The target is hypoxanthine/guanine phosphoribosyltransferase from Methanocorpusculum labreanum.

Target sequence: MLEILKESLLTCPMVKREKDGVVYNYFINPLTDGIPEVTAELLRDVTAAMMVSLDLKNVDKIVVSEAMGIHIGTALTLATGIPFVVIRKREYRLPGEVVIGQETGYSKGTLYMNCVHKGDRVVIIDDVISTGGTIKGILPALKIAGAELVDILFVVNRGSPDIGIPYKTLVTIDVDENGVKIIDSAF

Starting minibinder: DEKLKREIEEDLVEMLIELFQLKRRVKRAAKASGGDEDLKEMIEVLEEMIEELKEIIRKFEKELQ

Predicted starting complex, target first:
């Protein structure tokens, strides 16, 4: 389990970027970028690991963020029958919509959560955690909605940030100018 | 022999998927019946089977390593 994901991480292209005098290294991966193709084998590999790792007892909804959480949420929904909802960059102004601000300066955008209701038992899944800025914004939104957070999982962990609560990760990586190194794995 | 172990793991994961799908169908039936107690009991049995199968898969994964 996870062999296809690990291979994709170890062989992925690297891009070096500079902004405001700071150089940082990006890896490009099917799971996190949709480049190259997201294969059935990759999704099956990740989905199996998620199903074994997550607490899914009496879970009402899977919560993901656009864009790169959608394919992961779709695969898990197909496997488990648990529906998913997408946190969007688009505001709908529907009743019960929760605004998620990223006012800490990491993102220019605002996020919007819909269809998460009081008493819903939810899991949050996403492709990557790095600084934890996005999840730290989502957690208060769940509280505002009155939902119960059952579990949190990130497929790839880069940074192991403290977000104030426990979370699960499948593969922990270190990234430098020479590539990706896997430093821990759930499987 | 290693190929056979991977095939067994794939079968175990497929069984896990089928248990989730069955649980969802039973939940729909229970809701439609207004909360039939036999169907509610079946849901609890399926939950137990899911957790046991997850544990079997975890132990099998350690054997593969």
């Amino acid at each position: 389990m996870l062999e296809i994901l690990k291979e994709s991480l170890l062989t992925c292209p690297m891009v070096k970027r500079e902004k405001d005098g700071v150089v940082y290294n990006y890896f490009i991966n099917p799971l996190t970028d949709g480049i190259p193709e997201v294969t059935a084998e990759l999704l099956r590999d990740v989905t199996a690991a998620m199903m074994v790792s997550l607490d899914l007892k009496n879970v009402d909804k899977i919560v993901v963020s656009e864009a790169m959480g959608i394919h992961i949420g779709t695969a898990l929904t197909l496997a488990t029958g648990i529906p998913f909802v997408v946190i969007r960059k688009r505001e709908y102004r529907l009743p019960g919509e929760v605004v998620i601000g990223q006012e800490t300066g990491y993102s220019k955008g605002t996020l919007y959560m819909n269809c998460v209701h009081k008493g819903d038992r939810v899991v949050i899944i996403d492709d990557v955690i790095s600084t934890g800025g996005t999840i730290k914004g989502i957690l208060p939104a769940l509280k505002i909605a009155g939902a119960e957070l059952v579990d949190i999982l990130f497929v790839v962990n880069r940074g192991s940030p403290d977000i104030g609560i426990p979370y699960k990760t499948l593969v922990t990586i270190d990234v430098d100018e020479n590539g990706v190194k896997i430093i821990d794995s759930a499987f | 022999d290693e190929k056979l172990k991977r095939e067994i793991e794939e079968d175990l994961v497929e069984m896990l998927i089928e248990l989730f799908q069955l649980k969802r169908r039973v939940k729909r039936a229970a809701k439609a019946s207004g909360g039939d107690e036999d169907l509610k009991e079946m849901i609890e049995v399926l939950e137990e089977m899911i957790e046991e199968l997850k544990e079997i898969i975890r132990k099998f994964e350690k054997e593969l390593q």

All structures and outcomes here are computed rather than measured, so real binding may differ.

## Mutant 1

R24Y/K27Y, in the binder's first helix, is computed to be favorable and becomes the parent sequence. R24 lay against target G81 and hydrogen-bonded to its backbone; Y24 gives up that bond but covers G81, I82 and P83. K27 only grazed target N58, whereas Y27 rests on N58 and D60 and hydrogen-bonds to both. Tyrosine's broad ring and polar tip plausibly suit these loops, though neither substitution is tested alone.

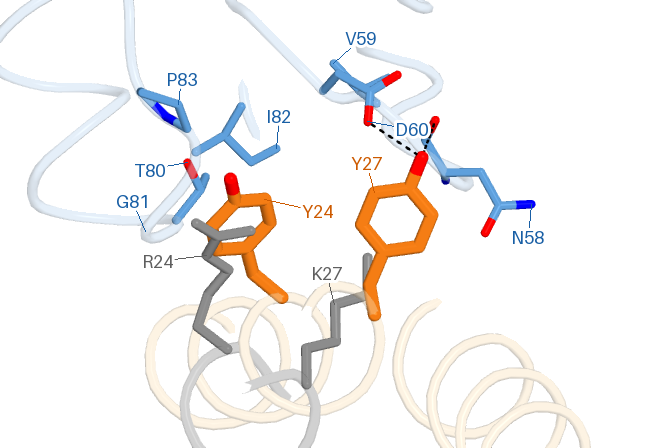
R24Y/K27Y near target N58, D60 and G81 to P83, with old side chains gray, new ones orange and target residues blue. The close-ups each come from a single predicted structure, whose polar contacts are dashed; the text goes by what most predictions agree on, which may be fewer bonds.

## Mutant 2

R6D/E47R is computed to be strongly unfavorable. In the parent, first-helix R6 forms a salt bridge with target D45, and second-helix E47 lies against target K57. The mutant cannot be placed on the target reliably. Both charge reversals would bring like charges together, a possible explanation.

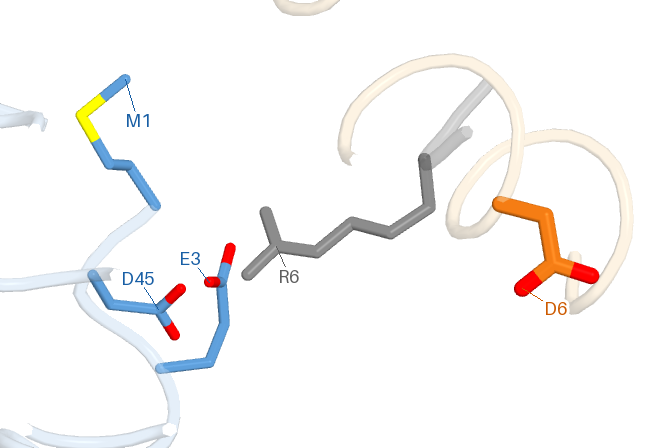
R6D, overlaid on the earlier design's pose, with target M1, E3 and D45.

## Mutant 3

The second-helix pair I43V/E61V is computed to be favorable and is carried forward. Binder position 43 just brushes target N58 before and after. V61 keeps the glutamate's contact with target M1 and F187, loses its hydrogen bond to the M1 backbone, and removes a negative charge near target E3. Relief of that repulsion may contribute.

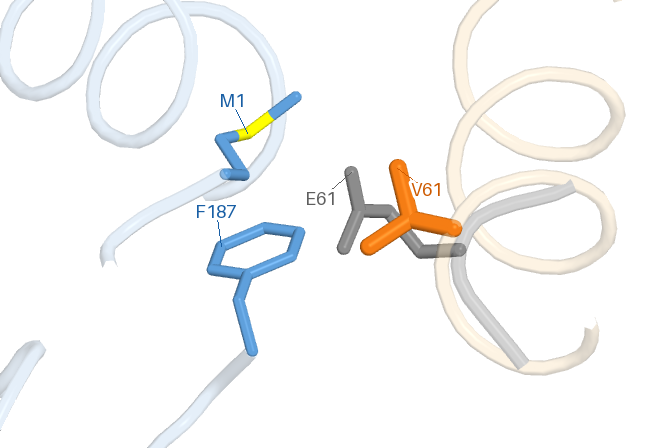
E61V with target M1 and F187.

## Mutant 4

Y24N/L64M is computed to be neutral, so the parent sequence stays. Binder N24 no longer reaches target P83, but still touches G81 and I82 and hydrogen-bonds to the G81 backbone, as binder R28 now does too. These bonds may offset the missing ring. Neither residue at binder position 64 makes lasting target contact.

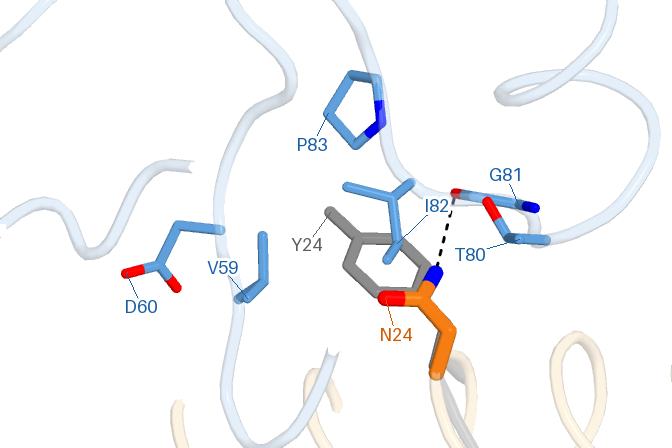
Y24N with target G81, I82 and P83.

## Mutant 5

For E47K/R58I, the computed effect is strongly unfavorable. Binder K47 gains a hydrogen bond to target N58 but puts positive charge against K57. Binder I58 still touches target V52, yet cannot make the arginine's hydrogen bond to its backbone. Binder Q21 also loses packing against target A79 and T80. Repulsion and lost anchoring could both matter.

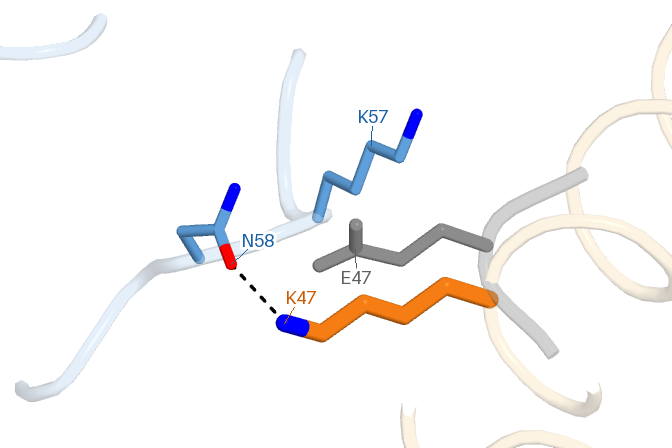
E47K with target K57 and N58.

## Mutant 6

F20P/E47K is also computed to be strongly unfavorable, and no dependable model of the complex emerges. Binder F20 had rested on target M51, L56 and T80. Proline removes that ring and tends to disrupt a helix, while binder K47 would again approach target K57. Either could be responsible.

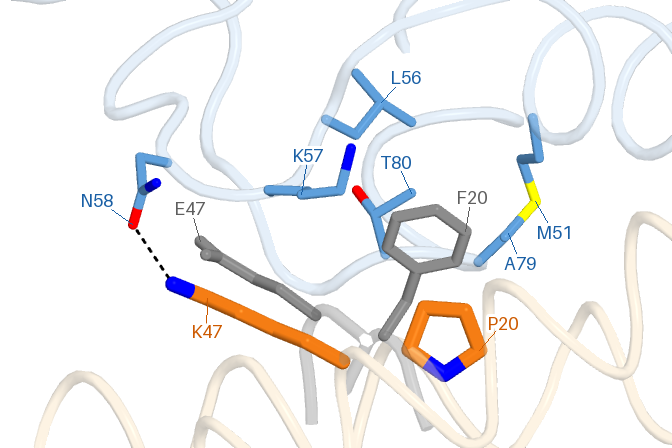
F20P/E47K with target M51, L56, K57 and T80.

## Mutant 7

With F20S/K54Y, the computed result is highly unfavorable. Small, polar S20 on the binder only skims target M51, A79 and T80, probably leaving the patch poorly covered. Binder Y54 keeps contact with target V52 and adds M51, but its backbone hydrogen bond partner shifts from target L54 to M51. The two effects cannot be separated.

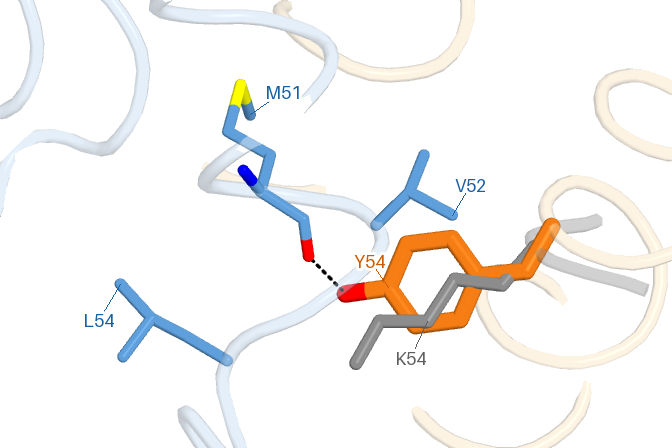
K54Y with target M51, V52 and L54.

## Mutant 8

E47L/K54L is computed to be very unfavorable. Binder position 47 leaves target K57 and only grazes N58. The leucine at binder position 54 loses both the lysine's packing on target V52 and its hydrogen bond to the backbone of target L54. Binder L16 and I57 lose contacts too. Hydrophobicity alone seems a poor replacement for long side chains with polar ends.

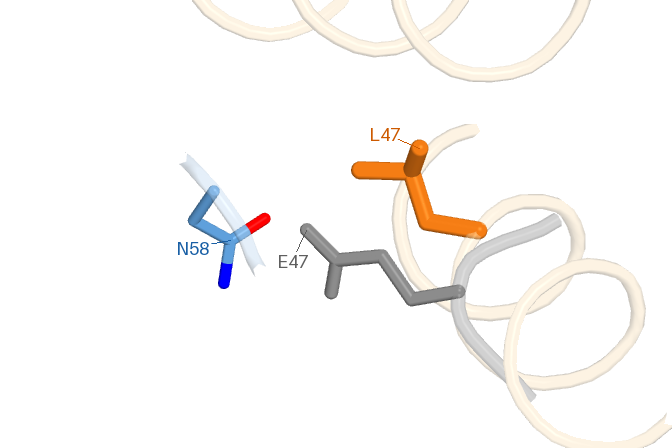
E47L near target N58, with the old binder overlaid on the new pose.

## Mutant 9

E2Y/K23Q, in the first helix, is computed to be favorable and gives the new parent sequence. Binder position 2 has no persistent target contact in either form. Q23 loses the lysine's hydrogen bond to the backbone of target L56 and only brushes L56 and K57. However, binder V43 and E44 now meet target K57, E44 through a salt bridge. Removing a nearby positive charge may help K57 settle there.

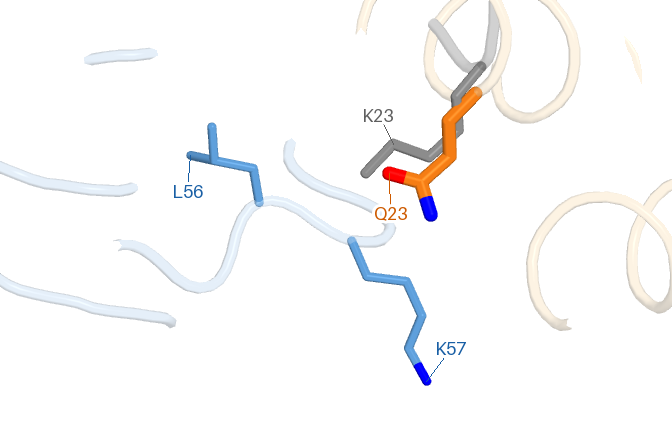
K23Q with target L56 and K57.

## Mutant 10

V13W/Y24V is computed to be strongly unfavorable. Binder V13 sat on target A48, and the much larger tryptophan spreads over target R44, T47 and A48. Binder V24 retains target I82 but loses G81 and P83, while binder F20 loses target T80. Poorer loop coverage, crowding by tryptophan, or both may be the cause.

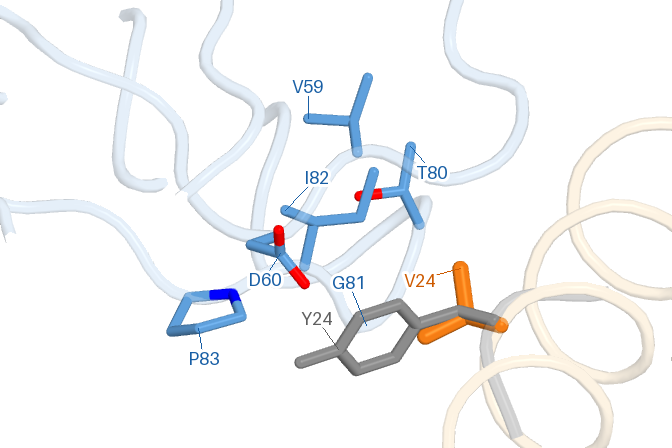
Y24V with target G81, I82 and P83.

## Mutant 11

F20T/E44D comes out neutral in the computation and is not kept. Binder T20 loses target L56 but holds M51 and T80, perhaps helped by the methyl group that serine lacks. The ring therefore appears dispensable. Binder D44 packs less against target K57 than glutamate did, but preserves the salt bridge.

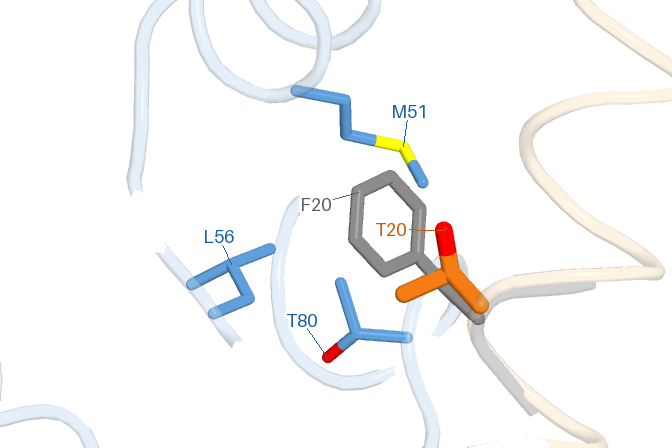
F20T with target M51, L56 and T80.

## Mutant 12

The computed effect of I17L/Y24M is strongly unfavorable. Binder L17 touches target M51 and A79, just as isoleucine did. Binder M24, like valine earlier, keeps only target I82. Since the tolerated asparagine also held G81, losing contact with that glycine is a plausible cause, though leucine may contribute.

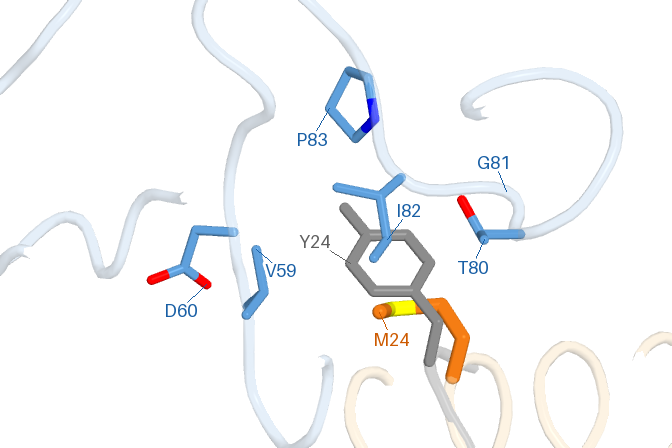
Y24M with target G81, I82 and P83.

## Mutant 13

R6K/E44D is computed to be neutral, leaving the parent sequence in place. Binder K6 drops the salt bridge to target D45 and merely grazes M1, while binder D44 still pairs with target K57. The bridge to D45 thus seems nonessential.

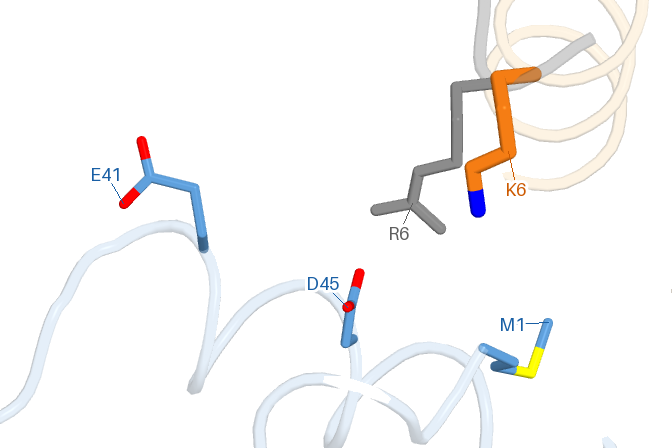
R6K with target M1, E41 and D45.

## Mutant 14

S33N/E44D likewise makes no appreciable computed difference and is set aside. Binder position 33, in the first helix, stays clear of the target with either residue. Binder D44 again bridges to target K57, suggesting that charge matters more here than length.

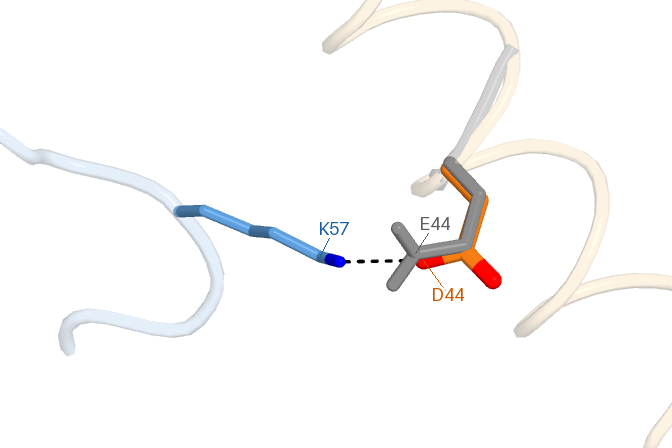
E44D with target K57.

## Mutant 15

K54I/I57V is computed to be unfavorable. Binder I54 still touches target V52 but cannot hydrogen-bond to the backbone of target L54. The shorter binder V57 scarcely reaches V52, and binder R58 loses its bond to the V52 backbone. The second helix appears to sit less securely.

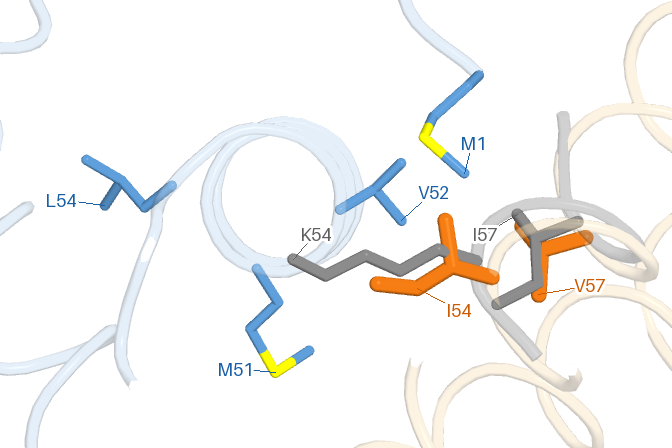
K54I/I57V with target M1, M51, V52 and L54.

## Mutant 16

L16V/Q21R also gives an unfavorable computed result. Binder V16 withdraws from target M51. Binder R21 preserves the glutamine's hydrogen bonds to the backbone of target L78 and A79, but not its packing on A79 and T80. Binder I17 and Y24 lose contacts as well, suggesting a looser fit along the first helix.

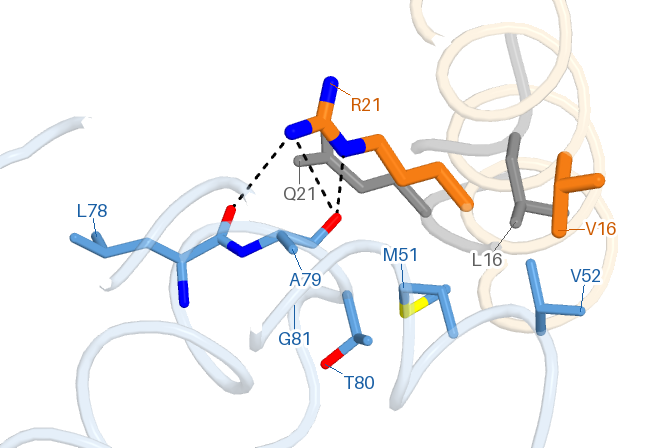
L16V/Q21R with target M51, L78, A79 and T80.

## Mutant 17

I17T/E47Q is computed to be neutral and is not adopted. Binder T17 keeps target A79 but loses M51. Binder Q47 stays against target K57 and removes a negative charge near D55. Either both substitutions are tolerated or their effects cancel.

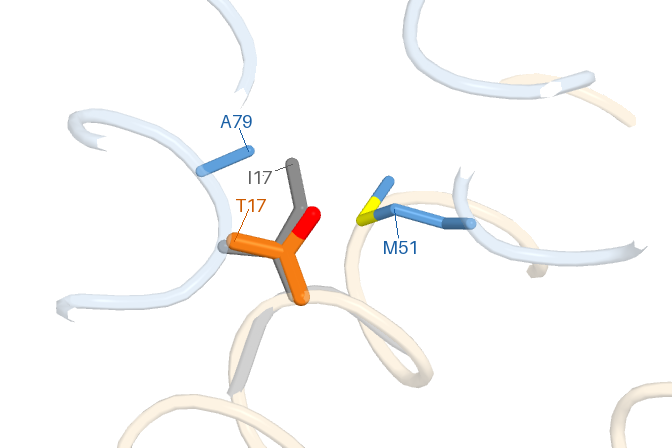
I17T with target M51 and A79.

## What the target wants

The best design is mutant 9, which carries E2Y/K23Q/R24Y/K27Y/I43V/E61V. Its computed improvement over the start is large, and its interface is predicted with confidence.

Final sequence: DYKLKREIEEDLVEMLIELFQLQYRVYRAAKASGGDEDLKEMVEVLEEMIEELKEIIRKFVKELQ

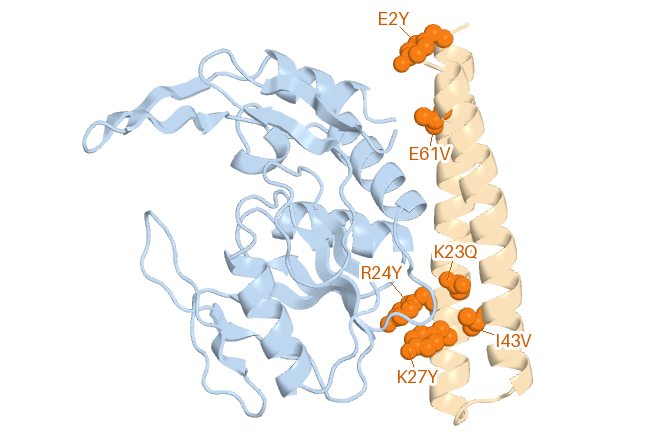
The final complex, with the target pale blue, the binder pale orange and side chains that differ from the start as orange spheres.

Because substitutions came in pairs, preferences at single positions are inferences. In the binder's first helix, the predictions favor nonpolar contact from V13, L16, I17 and F20 over target A48, M51, L56, A79 and T80, with threonine tolerated at 17 or 20. Binder Q21 supplies hydrogen bonds to the backbone of target L78 and A79. Binder position 24 does best with tyrosine or asparagine, both reaching target G81 and I82, while binder Y27 offers a ring and hydrogen bonds to target N58 and D60.

In the second helix, the predictions favor an acid at binder position 44 and glutamate or glutamine at 47, facing target K57. Binder K54 and R58 combine packing on target V52 with hydrogen bonds to the target backbone, binder I57 adds nonpolar bulk, and uncharged binder V61 meets target M1.

The predictions argue against positive charge or leucine at binder position 47, proline or serine at 20, valine or methionine at 24, and replacing the polar-tipped side chains at 54 and 58 with hydrophobic ones.